The target was 2-C-methyl-D-erythritol 4-phosphate cytidylyltransferase from Verrucomicrobiota, an enzyme of isoprenoid precursor synthesis. The binder was a nanobody of 113 residues.

Target sequence: MKTTAILLCAGSGNRMRGRVSDKILAEVQGRPVFAYSLEAFKATRKIHHYVVVYRDEPQREMLEEIFGGISKKPVSWVRGGEERQISVLNALEGTPEDTDTVLIHDCARPLVTVGALKSVLKAAEEDKSAVLAHRVVDTIKEVLDIHQIRQAKLTNLERSKLWAMETPQGFSFKLILGAYRKLLEENIQVTDDTAAVIHFDYPVTVVENFSPNPKITLPEDLALIEFLLEQRKAQTSQ

Starting nanobody sequence: DVQLQASGGGSVQAGGSLRLSCVASQNISDFDVVGWYRQVPGSQRERVALILDDVINYAGSVEGRFTISRDNAKNSIYLQMNNLKPEDSAVYYCRAMGTGDYWGQGTQVTVSS

In silico complex, binder last:
């Protein structure tokens, strides 16, 4: 079984609004956000090849230095596209052809655990398609008209059927590459990798995550990551 | 317009076998997904088996007992059904999906205990 890790670093950071120049390179407790994800993947001892998707050449140079200080595994560097879907397709096209399974991960999720990675990988090896997710805690409603929120018409949703998608997401390489290529040919847009296989009515195994795994999206999220890392250290020191 | 003609259904005793066939009016290599679904009256149509390129998925209830295959030269999709159970009784529909989404007319499978 050959496993390739696809590490997505190419996001524009538009929601950071210039307050953080690059959220993937930002430091938390003296280490760049990228390093946390990479070390978790390394600690699985299951990754044979890395594909790192970068935004621009200055970012790539810094990511290369960080990578080289952590892992000696083979790595391919792939430039991202205009949207996540294109970045993932570019990464899949640059993945070694003898890959059996891919794990696709947003590097903006530095708190992913080794256990979660292993569980998603095992499920993807067995079922060909798996995702890390958690149950929705808040009550969720659908607003029927996105342009009318005053006195809005709402639809109740059954919360027990709702899951929040995280990364990593794991797939048979042939499955996800085939799905993305067909989506491109048909000009079909998706927002996450499970949506690509779901479009073709392919089932996805949901792997429940009980550990916090937030995505850094807003500047305030860096403080949250630092707090959660502090909490994690306190628990493991005892 | 694509036509899918399903056949091979019938009545069989539990533990028996049947082979379903589905013949397409055009080259099935043009479709991204081919597969078999089944429906019991009053229920939603459920997936039995799919092929996306070389990657096959089976519903858990049929894994190890059913085998899907395609023969591009004959424009055909097959479902070999072994060790049949009464719970497998349904109308079976083939499906081909690419730029369009096409279904066969169905073929009845009845498994008696």

With each chain numbered sequentially, the site on the target comprised helical residues K174, L175, G178, K182, E186, H199 and F200, strand residue S172, and loop residues K128, D201, Y202 and P203. The nanobody met it with framework residues and all three binding loops, CDR1 to CDR3.

Each step was made on the best design so far, called the reference, and compared with it. All structures and binding changes were computational predictions, not experimental observations.

The first step made the substitution N57R in CDR2, where the asparagine lay against target Y202 and P203. The variant was predicted to underperform the reference by a wide margin. It could not be placed reliably on the target, but the long, charged arginine may have been hard to fit beside these two rings.

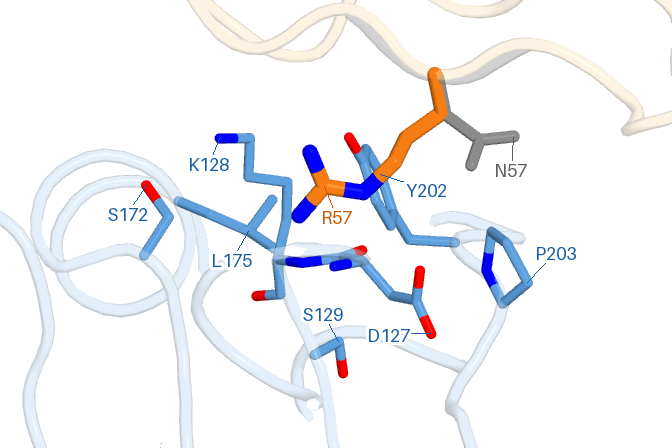
N57R overlaid on the reference pose, with the old side chain gray, the new one orange and target residues, including K128, Y202 and P203, blue. These views use one predicted model apiece and draw its polar contacts as dashes; the discussion ignores those that don't recur across predictions.

V33D replaced a CDR1 valine that rested on target F200. Predicted engagement was greatly reduced, and the binding geometry was left uncertain. A likely reason was the cost of stripping water from a carboxylate beside a nonpolar ring.

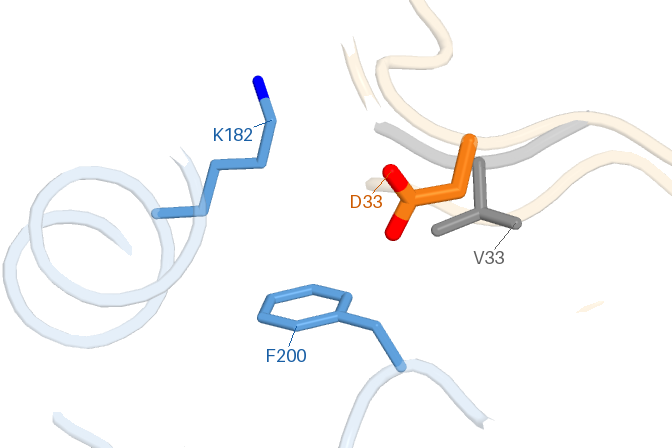
V33D overlaid on the reference pose, with target K182 and F200.

V55D changed a CDR2 valine in contact with target K174, L175 and Y202. Modelled binding dropped sharply. No dependable structure emerged, but any attraction to the lysine was probably outweighed by the loss of nonpolar contact with the leucine and tyrosine.

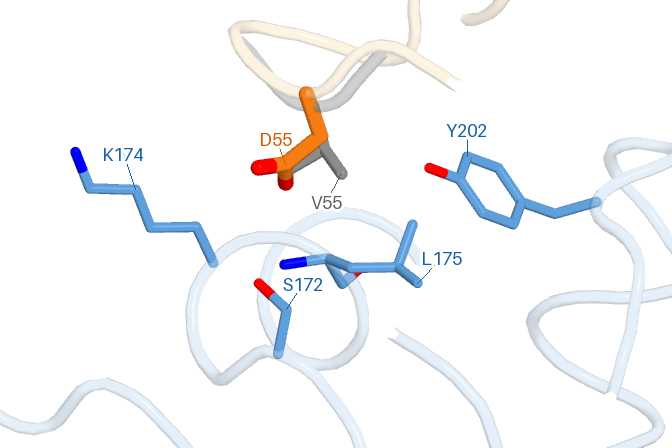
V55D overlaid on the reference pose, with target K174, L175 and Y202.

L52V shortened a CDR2 leucine that touched target L175, K182 and F200. The substitution was expected to make binding much weaker. The new contacts were uncertain, though valine, while still hydrophobic, may have lacked the reach to span these residues.

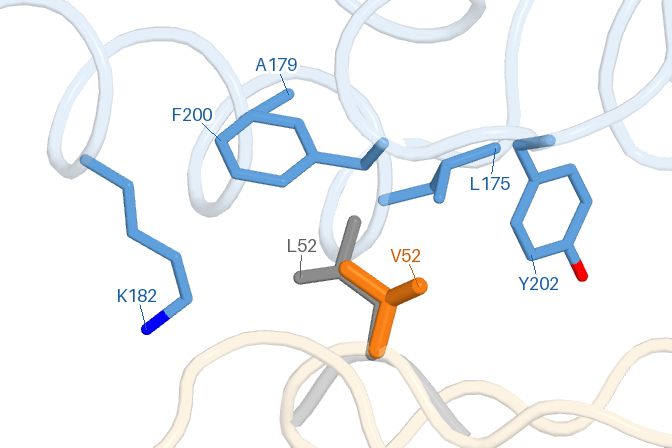
L52V overlaid on the reference pose, with target L175, K182 and F200.

V33F put an aromatic ring in place of the CDR1 valine next to target F200. The computed outcome was a loss, with no trustworthy placement of the nanobody. Two phenyl rings can pack well together, but there may have been too little room here.

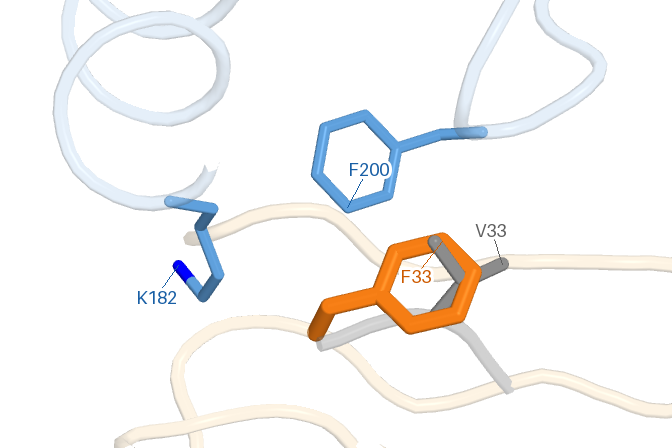
V33F shown with target K182 and F200.

L52P returned to the binder leucine lying across target L175, K182 and F200. This variant was predicted to fall far short of the reference, and its pose was unresolved. Proline, like valine, has less reach than leucine, and it may also have distorted the CDR2 backbone.

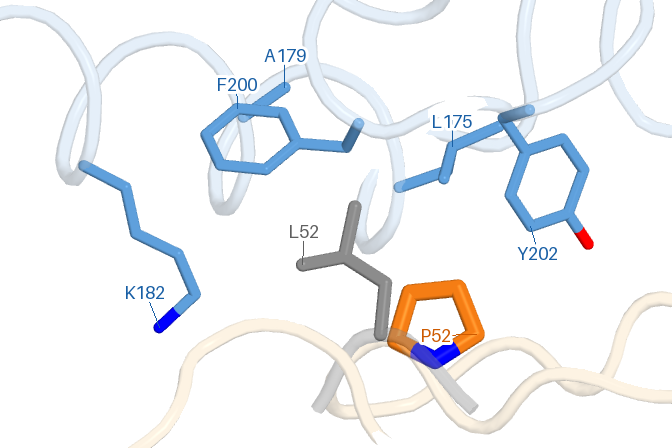
L52P overlaid on the reference pose, with target L175, F200 and Y202.

D53A removed a CDR2 carboxylate that formed a salt bridge with target K182. Predicted engagement improved greatly, and the variant became the reference. The alanine only grazed target K174, L175 and G178, while binder V55 gained contact with target K128. An exposed salt bridge does not always repay the cost of desolvating its charges, and a small neutral residue may have let the loop settle more comfortably.

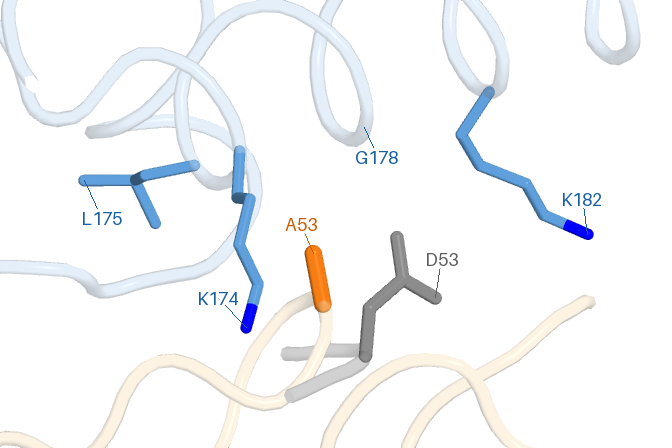
D53A shown with target K174, L175, G178 and K182.

R95N replaced the CDR3 arginine that was salt-bridged to target D201. Modelled binding dropped, so the arginine stayed. The nanobody adopted a different pose, in which the asparagine hydrogen-bonded to target K182. The shift suggested that the long arginine helped set the orientation of the binder.

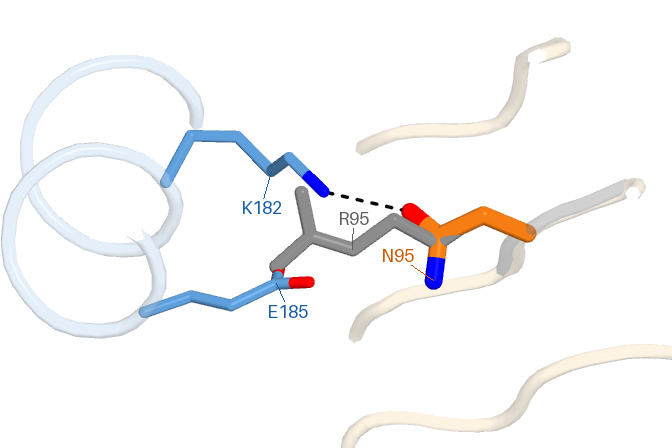
R95N with target K182 and E185, the earlier binder overlaid on the new pose.

The next step combined D32E in CDR1 with M97R in CDR3. The aspartate had formed a salt bridge with target K182 while lying near the like charge of target E186, and the methionine had rested on target F200. Adding the pair was expected to make binding tighter, and both were carried forward. The glutamate merely brushed target G178, whereas the arginine formed a salt bridge with target E186, hydrogen-bonded to H199 and lay along H199 and F200. These new bonds and relief of repulsion between the acids were both plausible causes, but neither substitution was tried alone.

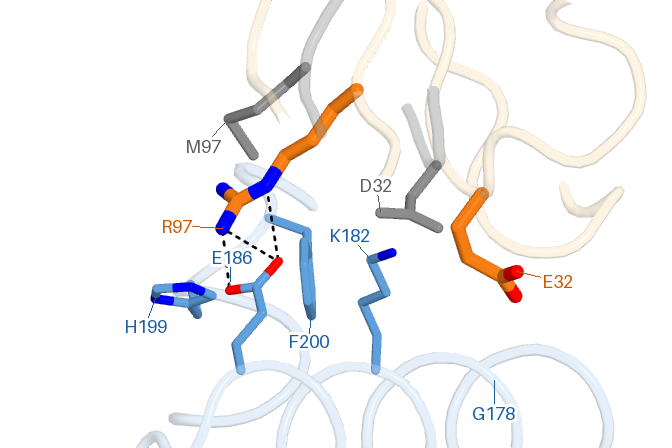
D32E and M97R shown with target G178, K182, E186, H199 and F200.

L50Q altered a CDR2 leucine that by now sat against target Y202. The computed outcome was a large loss. No reliable complex was obtained, but a polar amide was presumably a poorer partner for the aromatic ring than leucine had been.

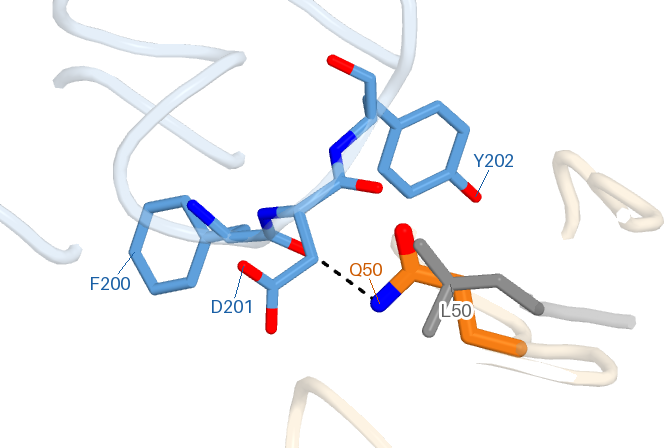
L50Q shown with target F200, D201 and Y202.

V33P revisited the CDR1 valine on target F200. The variant was predicted to outperform the reference by a wide margin and took its place. Proline kept the contact with F200, and binder R95 gained a hydrogen bond to the backbone of that same target residue. Compact and nonpolar like valine, proline also restricts its own backbone, which may have held CDR1 in a shape suited to the site.

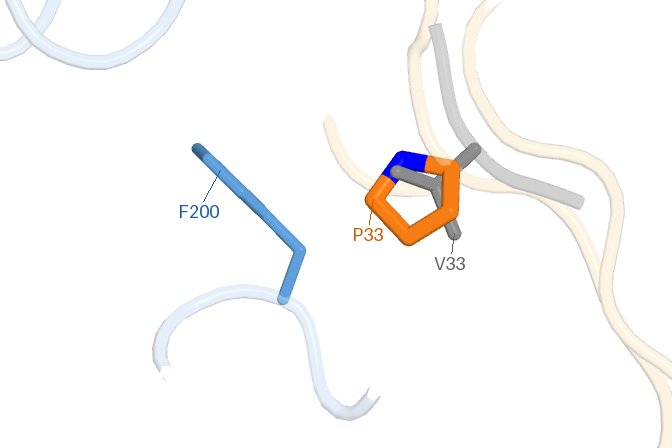
V33P shown with target F200.

E32L and L50Y were then made together. The CDR1 glutamate had been in only light contact with target K182 and F200, while the CDR2 leucine lay against target Y202. Predicted engagement was greatly reduced, and the arrangement of the complex was uncertain. Crowding by the larger tyrosine was one possibility, but its effect could not be separated from that of trading an acid for leucine in CDR1.

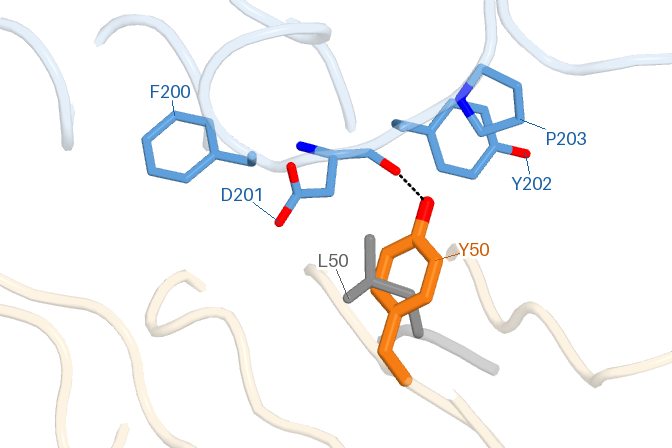
L50Y, one of the paired substitutions, shown with target F200, D201, Y202 and P203.

P33L exchanged the CDR1 proline on target F200 for a larger, more flexible residue. Modelled binding dropped steeply. Leucine still touched F200, but binder R95 traded its hydrogen bond to that residue's backbone for a salt bridge with target D201, and binder G98 lost a backbone hydrogen bond to target K182. Hydrophobic contact alone thus seemed insufficient, and the shape of position 33 appeared to influence how CDR3 sat.

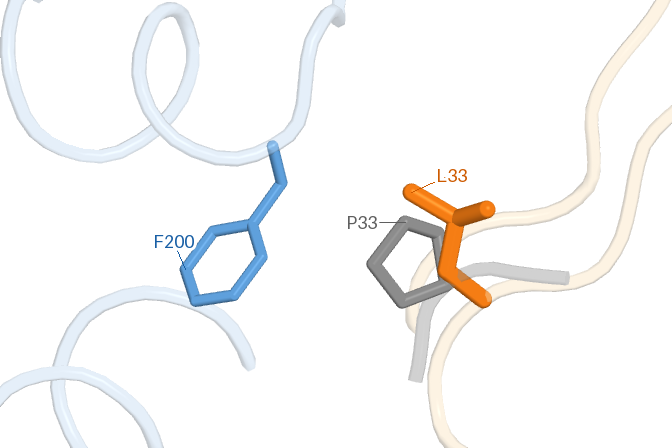
P33L shown with target F200.

L52N replaced the CDR2 leucine, which in this reference contacted target L175, F200 and Y202. The substitution was expected to weaken binding severely, and it yielded no credible pose. Asparagine branches much as leucine does, so its polarity was the likelier mismatch with this hydrophobic patch.

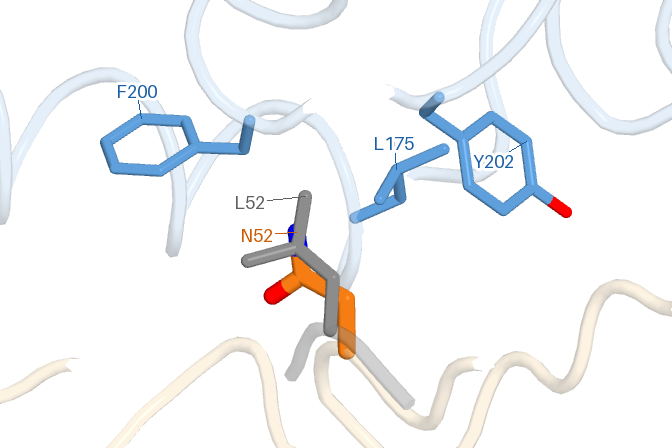
L52N shown with target L175, F200 and Y202.

V55Y and R97T changed CDR2 and CDR3 at once. The valine had touched target K128, L175 and Y202, and the arginine had bonded to target E186 and H199 while resting on F200. The computed outcome was a large loss, with the new contacts undetermined. Threonine could not have kept the salt bridge, and tyrosine may have been too bulky, so either or both could have been responsible.

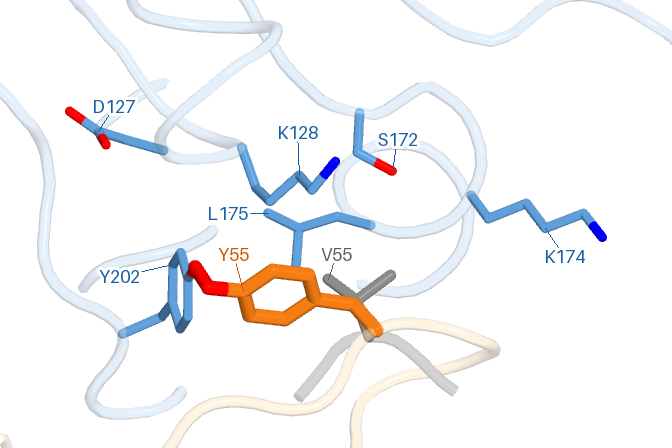
V55Y, one of the paired substitutions, shown with target K128, K174, L175 and Y202.

L50V trimmed the CDR2 leucine beside target Y202. The variant was predicted to underperform the reference. Valine made only glancing contact with target D201 and Y202. Binder R95 again switched from the backbone of target F200 to a salt bridge with D201, and binder G98 lost its bond to target K182. The shorter side chain probably reached the tyrosine too poorly to keep the interface seated as before.

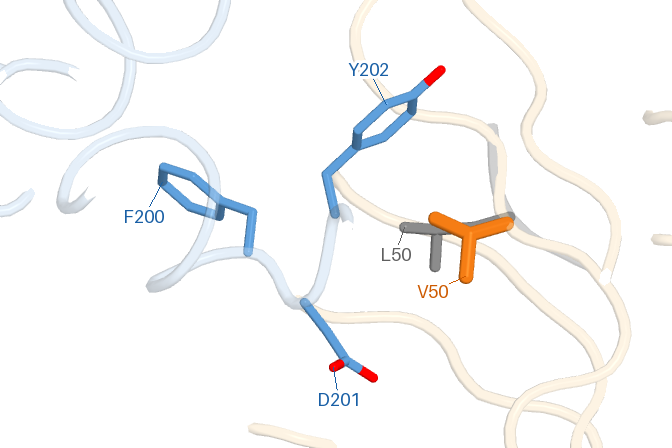
L50V shown with target F200, D201 and Y202.

L52W enlarged the CDR2 leucine lying among target L175, F200 and Y202. Predicted engagement was greatly reduced. Tryptophan contacted target L175, G178, A179 and F200, but binder L50 lost its contact with target Y202, binder V55 left target L175, and binder I56 lost its backbone hydrogen bond to target Y202. The large ring apparently made room for itself by displacing its CDR2 neighbours.

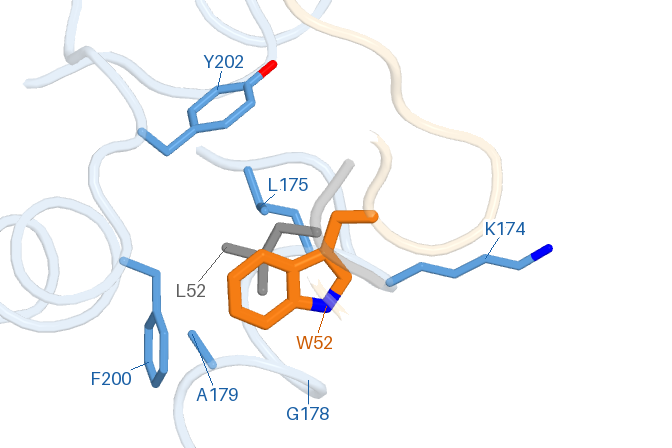
L52W shown with target L175, G178, A179, F200 and Y202.

The best design overall carried D32E, V33P, D53A and M97R. It was predicted to bind far better than the starting nanobody, and its interface was modelled with confidence.

Final nanobody sequence: DVQLQASGGGSVQAGGSLRLSCVASQNISDFEPVGWYRQVPGSQRERVALILADVINYAGSVEGRFTISRDNAKNSIYLQMNNLKPEDSAVYYCRARGTGDYWGQGTQVTVSS

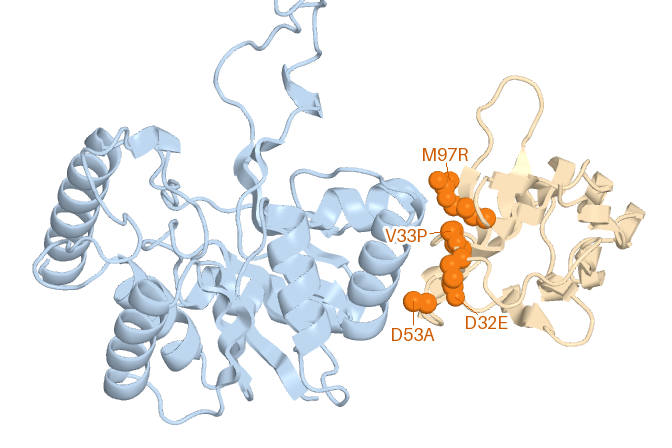
The final complex, with the target pale blue, the binder pale orange and the side chains from D32E, V33P, D53A and M97R as orange spheres.

Taken together, the predictions favored a binder that covered target L175, F200 and Y202 with closely fitted nonpolar side chains. Leucine was preferred at binder positions 50 and 52, where shorter or polar replacements fared worse, as did tryptophan at 52. Valine suited position 55 far better than aspartate. Position 33 favored compact, rigid proline, with charged or larger residues disfavored, and position 53 favored alanine over aspartate even at the price of a salt bridge.

Around this core, the predictions favored arginine at binder position 95, near target F200 and D201, and arginine at 97, reaching target E186 and H199, although the latter's benefit was seen only together with D32E. Binder N57 was better kept than changed to arginine. Binder Y37, R47, I56 and G98 supplied further hydrogen bonds but were never varied. The changes to avoid, by these predictions, were those that brought charge or polarity onto the hydrophobic patch, shortened the leucines that reached it, or added bulk at the expense of neighbouring contacts.